The target is a UspA domain-containing protein from Archaea.

Target sequence: MVRVALVVDPRSDVIGALEELGTLFEEMDVKVLLPALPEVSLPPGVLEDEEEREKFQQGFLQGLQAGIKRRIAEKWGEVEVVVSVGGTEWVLNECQKEKVAIVAVKAQDKGEGAVELNLEEMVKRMREGGIPLLILP

Starting binder sequence: MIELPLIVRVPKYVENKPEGYLNAFKYLIEKYNAKLKITIVYSTKEEDFLKDLEDFVKFIKENLGDLVEITVVYRPEN

Here is the predicted structure of the unmutated complex.
């Protein structure tokens, strides 16, 4: 069984990406990593304390994580999904901790809500770590 | 009781029973003794998404009642 990290953003076709990976790997253990920004505009003076703002925003990240996991379960199967505001560095750290054999990155659509990834940096760091990087269209 | 306006942009996947969003809204309501005027901005008209969004809004309204007013606005990607 091949351990795969699938990196997607909130605007990507995550089901399509999973189906595509399934054609490449007969048996895989996939973990979905989703760098995302909670997009909430608050009035001035509300939640000025950064720690309180972060607590508030966690609800939106939990909602996104639960929604994507549910959609995947309905259309494809049970997979682990993790959402974070972290970008390239968070993705790299997760892949290292999980000792994944392959990292697949779905090409990012333009739009709001996505954490922009530095793909050139990812390629460099993955090559140095000996982890194959697959770019999905 | 004060009225707090907020704009929430949702991604293309939303949970139909969004407990995380509900808890975040409750946190604001309790902290500021507030009524929330929430504008939910969405960017896709795919049928599955619209069904989930309808349930999303219903769940929030059912749990928060008079403490929330929700408006949904379609704005395609920028």

Every structure and effect described here comes from computational prediction, and none has been measured.

The first candidate is Val8Asn, in the binder's first strand, where the valine rests against the target's Val40 and Phe60. With this mutation, engagement with the target will likely be severely impaired. The model cannot place the variant with confidence, plausibly because a polar amide is a poor partner for two hydrophobic side chains.

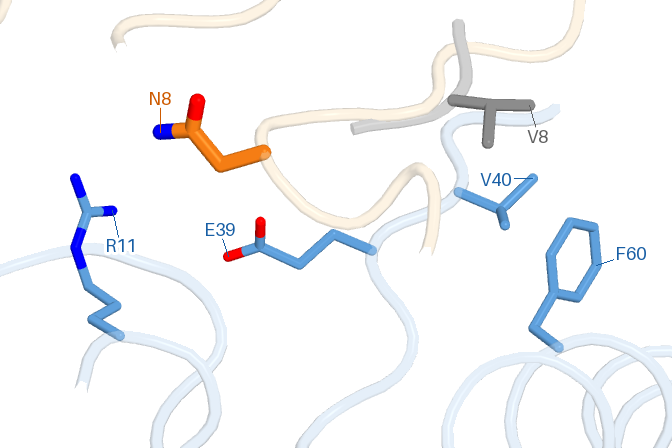
Val8Asn laid onto the earlier pose, with the old side chain gray, the new one orange and target Arg11, Glu39, Val40 and Phe60 blue. Here and below, any dashes link polar atoms that lie close in one sampled model; some don't hold up in repeat predictions, and the text doesn't count them.

Leu28Gly alters a residue of the binder's first helix that nestles against target Leu47 and Phe56. Predicted binding falls far behind that of the working design, still the starting sequence. No reliable pose emerges. Glycine probably leaves a hydrophobic gap and may also loosen the helix.

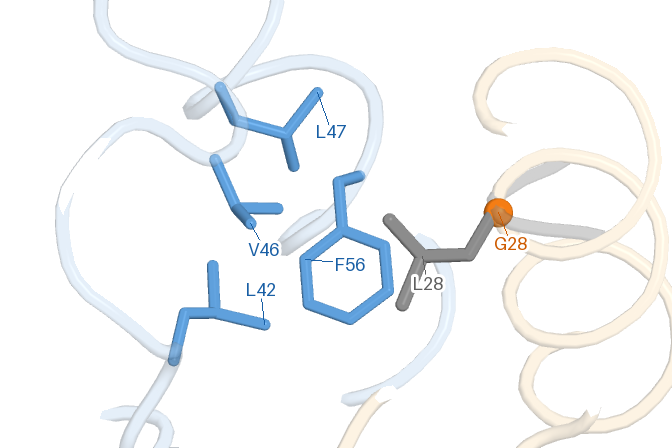
Leu28Gly laid onto the earlier pose, with target Leu42, Val46, Leu47 and Phe56.

Asn16Phe changes a binder loop residue that only grazes target Arg70. This candidate is expected to stick less well than the working design. The ring finds no lasting partner, and although binder Glu15 gains a salt bridge to Arg70, the first strand loses contacts with target Glu39, Leu42 and Phe60. A bulky hydrophobic group seems ill suited to this charged edge.

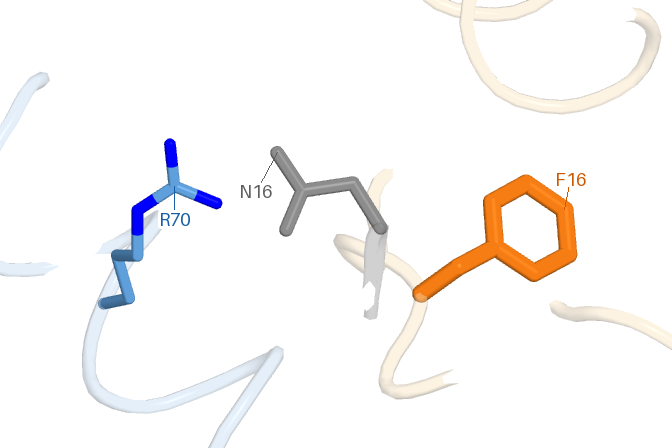
Asn16Phe beside target Arg70.

Leu4Met sits early in the first strand, where the leucine brushes target Pro43 and Val46. According to the model, binding is essentially unaffected. Methionine lies more fully against both residues, but that peripheral contact apparently adds little, and leucine stays.

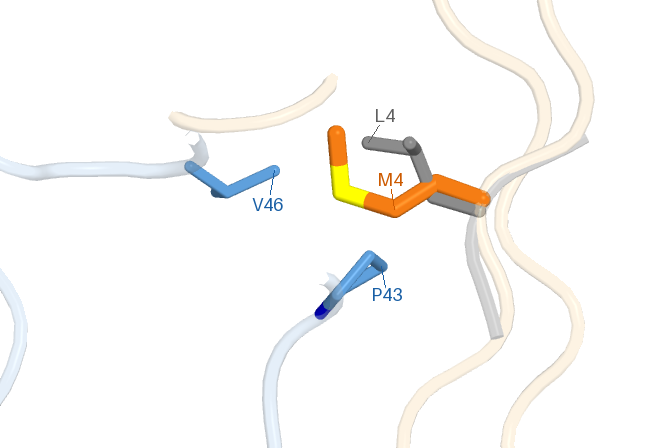
Leu4Met with target Pro43 and Val46.

Asn16Glu returns to the loop asparagine at the edge of target Arg70. Engagement will likely be preserved. Glutamate leans on the arginine and forms a salt bridge, so it suits the site better than phenylalanine does. Water may compete for such a pair, leaving no net gain, and the mutation is not kept.

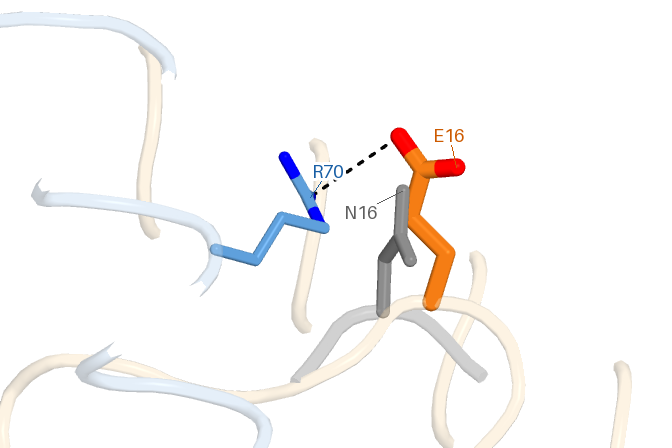
Asn16Glu beside target Arg70.

Asp48Glu lengthens an acid in the binder's second helix that pairs with target Lys75. Computed binding resembles that of the working design, which stands. Glutamate bridges to both Lys75 and Arg71 of the target but also approaches its Glu74, so repulsion may cancel the added attraction.

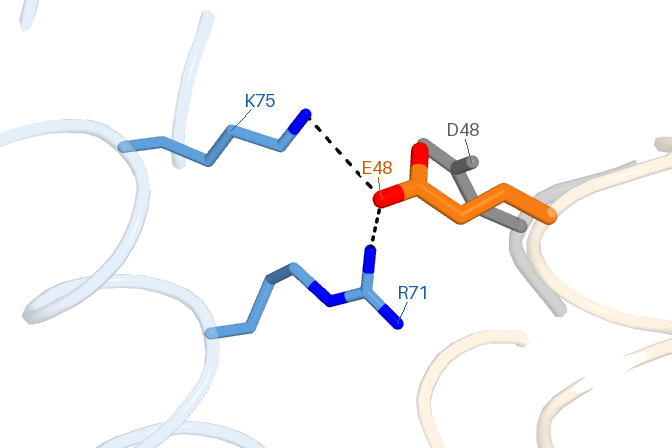
Asp48Glu with target Arg71 and Lys75.

Ser43Met replaces a binder loop residue with no consistent target contact. The candidate is predicted to hold on about as well as the working design and is set aside. Methionine reaches target Arg11, while the salt bridge from binder Arg9 to target Glu112 disappears, perhaps an even trade.

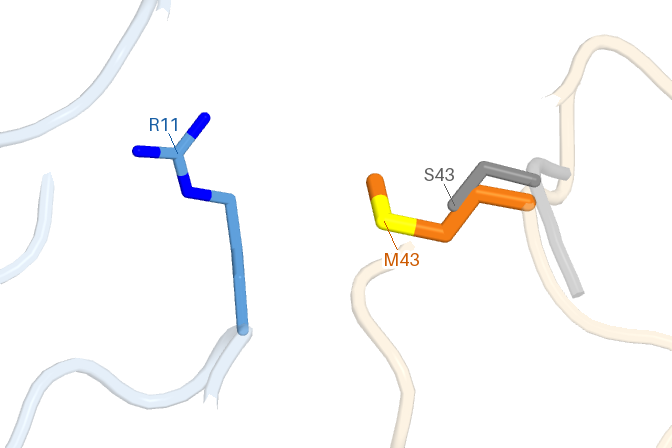
Ser43Met beside target Arg11.

Tyr21Arg is in the first helix, where the ring lies against target Phe60 and Gly63. The model finds binding little changed, so tyrosine stays. Arginine keeps both contacts, hydrogen bonds to the Phe60 backbone and forms a salt bridge with target Glu39. Losses elsewhere, including binder Tyr27 against target Phe56, may offset these gains.

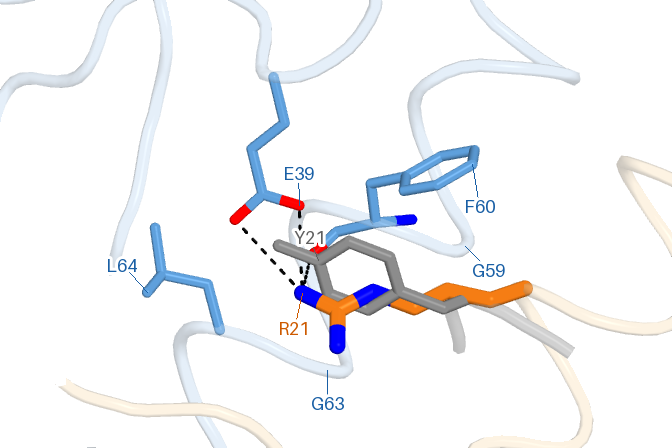
Tyr21Arg with target Glu39, Gly59, Phe60, Gly63 and Leu64.

Tyr21Met replaces the same ring over target Phe60 and Gly63. Engagement is expected to hold steady, and the working design is unchanged. Methionine retains only the Phe60 contact, while other binder residues trade partners. Both results suggest that a long side chain reaching Phe60 is enough here, aromatic or not.

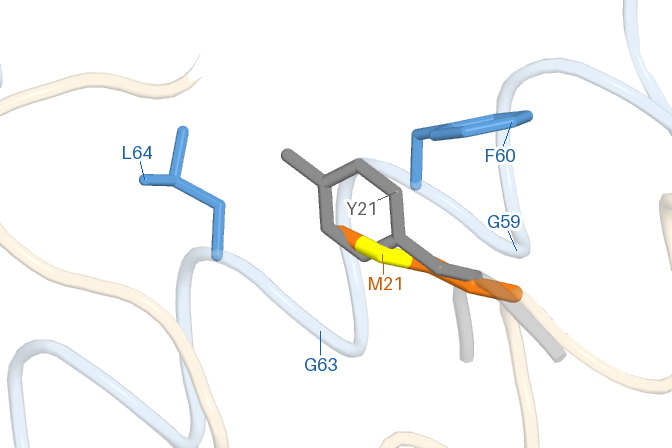
Tyr21Met with target Gly59, Phe60, Gly63 and Leu64.

Pro5Lys changes a first-strand proline that rests on target Pro43. Predicted binding is on a par with the working design, so proline remains. Lysine only skims target Ser41 and Pro43, suggesting that the ring-to-ring contact contributes little.

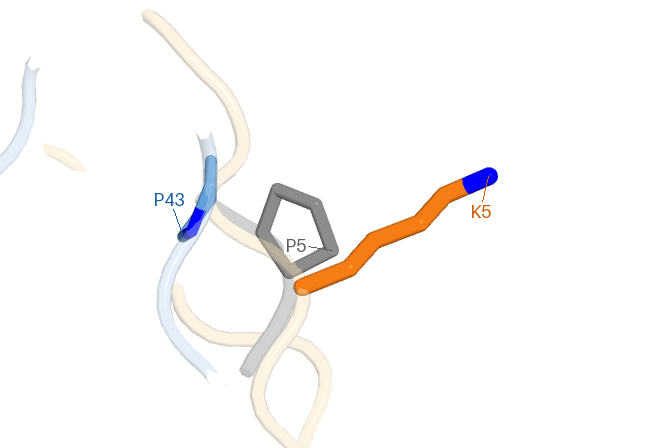
Pro5Lys beside target Pro43.

Pro5Glu puts the opposite charge in place of that proline next to target Pro43. This binder is modelled as sticking about equally well and is not adopted. Glutamate also just brushes target Ser41 and Pro43, so the position appears indifferent to charge.

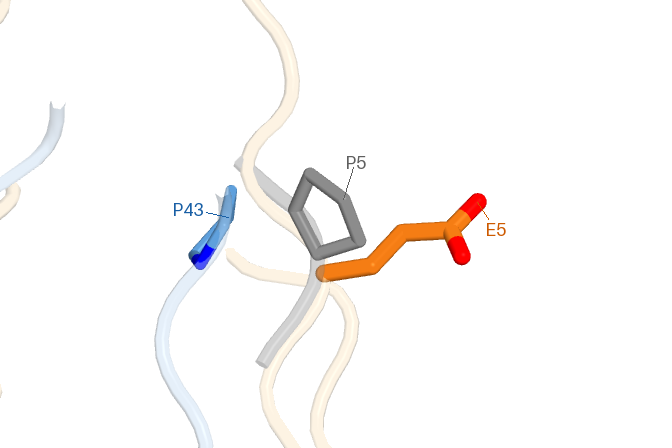
Pro5Glu beside target Pro43.

Glu15Asp shortens a binder loop residue in light contact with target Gly63, Ala66, Gly67 and Arg70. In the model, binding stays much the same, and glutamate is retained. Aspartate settles against Ala66 and Gly67 while binder Leu6 leaves target Leu42. Either acid seems to fit.

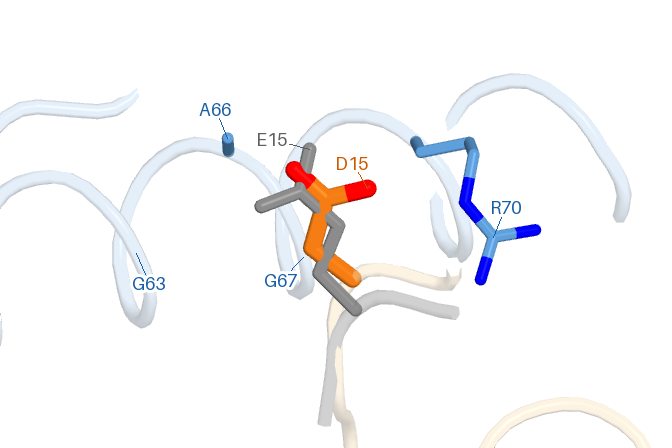
Glu15Asp with target Gly63, Ala66, Gly67 and Arg70.

Leu28Phe enlarges the helix residue that meets target Leu47 and Phe56. Engagement will likely be greatly weakened. The model offers no dependable arrangement of the complex. Since both removing and enlarging the leucine are costly, the site probably demands a close fit.

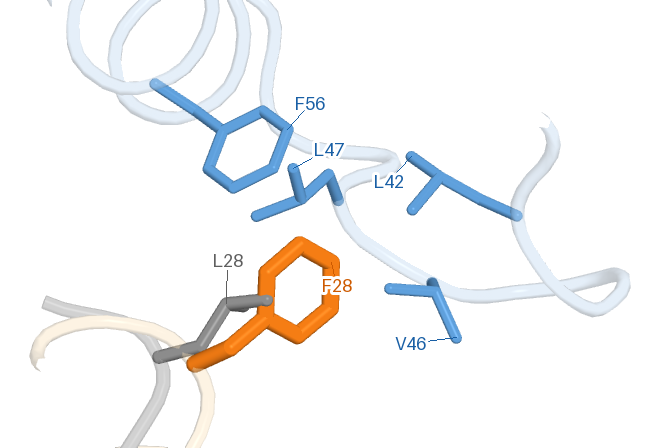
Leu28Phe laid onto the earlier pose, with target Leu42, Val46, Leu47 and Phe56.

Arg9Met affects a first-strand residue that makes a backbone hydrogen bond with target Glu39, lies along its side chain and forms a salt bridge with target Glu112. Computed binding trails that of the working design. Only the backbone bond survives, the binder shifts, and its Val8 and Tyr13 lose target Phe60 and Ile68, respectively. The Glu112 bridge also vanishes with Ser43Met at no evident cost, so arginine's broader fit between the two acids may be what matters.

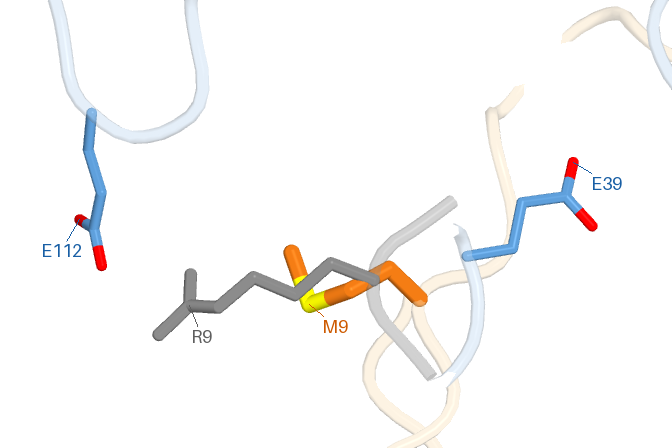
Arg9Met with target Glu39 and Glu112.

Ile7Ala trims a first-strand residue whose backbone hydrogen bonds to that of target Ser41. The candidate is predicted to stick better and becomes the working design. Alanine keeps the same bond and adds nothing new, so the contacts do not explain the gain.

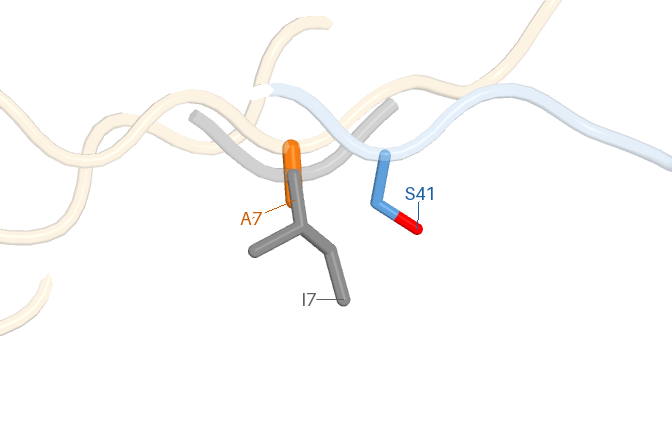
Ile7Ala beside target Ser41.

Leu28Ile, made on the Ile7Ala background, swaps the leucine against target Leu47 and Phe56 for its isomer. The model indicates a large drop in binding. Isoleucine still touches both residues, so no lost partner accounts for it. Branching next to the backbone may spoil the fit or strain the helix, consistent with a site that needs leucine's particular shape.

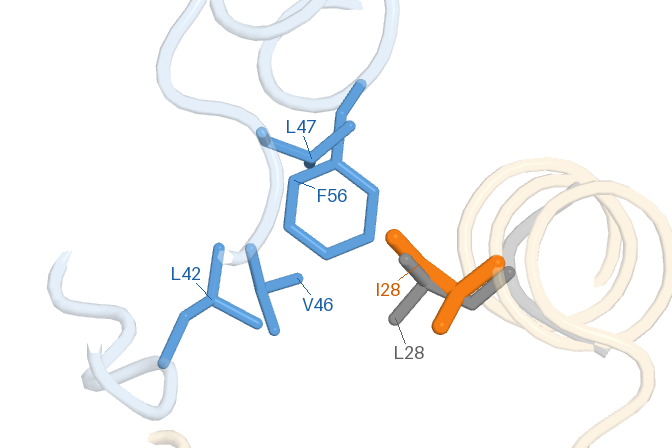
Leu28Ile with target Leu42, Val46, Leu47 and Phe56.

Gly20Ala adds a methyl group to the first helix, where glycine makes only glancing contact with target Gly59 and Gln62. Engagement will likely be greatly enhanced, and the mutation joins Ile7Ala in the working design. Alanine tucks against target Phe60, Gly63 and Leu64 as the binder moves into a new pose. Binder Leu6 now meets target Val40 and Pro43 instead of Leu42, and binder Ala7 gives up its backbone bond to target Ser41. The methyl probably fills a small hydrophobic hollow and steadies the helix, though the repositioning may also contribute.

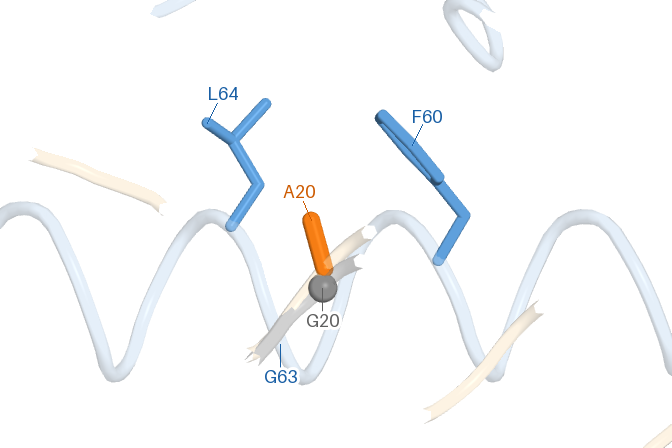
Gly20Ala with target Phe60, Gly63 and Leu64, the old binder laid onto the new pose.

Asn23Asp changes a first-helix residue that sits against target Gly59 and hydrogen bonds to its backbone. Predicted binding falls far short of the working design, and asparagine stays. Aspartate makes no stable contact, the pose moves, and binder Tyr13 loses target Ser12 and Asp13. The likely cause is that a carboxylate cannot donate a hydrogen bond to a backbone carbonyl as the amide can.

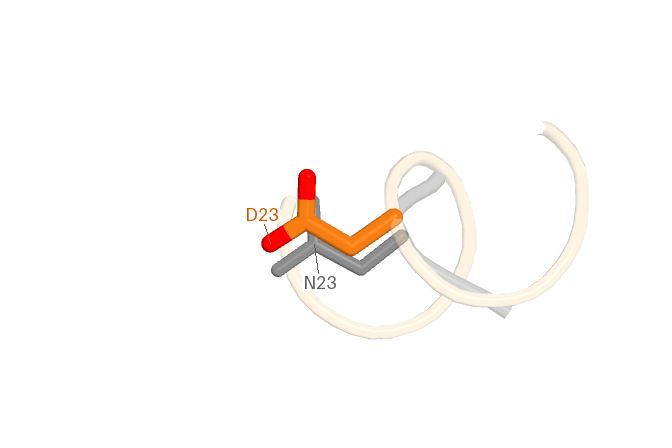
Asn23Asp with the old binder laid onto the new pose and no target residue near enough to be drawn.

The best design overall is Ile7Ala + Gly20Ala, with a confidently modelled interface and predicted binding far better than at the start.

Final binder sequence: MIELPLAVRVPKYVENKPEAYLNAFKYLIEKYNAKLKITIVYSTKEEDFLKDLEDFVKFIKENLGDLVEITVVYRPEN

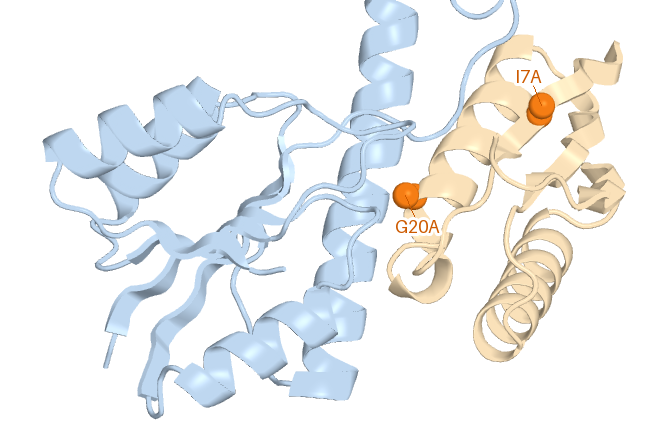
The final complex, with the target pale blue, the binder pale orange and the side chains that differ from the start as orange spheres.

The predictions favor a binder helix fitted closely to the target's hydrophobic surface from Leu47 and Phe56 to Phe60 and Leu64. On the binder, they favor alanine over glycine at 20, an amide at 23 for the backbone of target Gly59, and leucine at 28, where smaller, larger and differently branched replacements all fare badly. Binder Ala24, Tyr27 and Tyr32 extend this surface, though none is varied here. Position 21 accepts several long side chains that reach target Phe60.

In the binder's first strand, the predictions favor alanine at 7, hydrophobic valine at 8 and arginine at 9, although all three are tested before the pose change and none makes a steady contact in the final complex. Around the edge, the final binder pairs Glu15, Lys17, Glu19 and Lys31 with target Arg71, Glu39, Arg70 and Glu52, respectively, but the added salt bridges and peripheral packing tried here bring no predicted gain. The changes to avoid are a polar residue at binder position 8, methionine at 9, a bulky ring at 16, an acid at 23 and any reshaping of Leu28.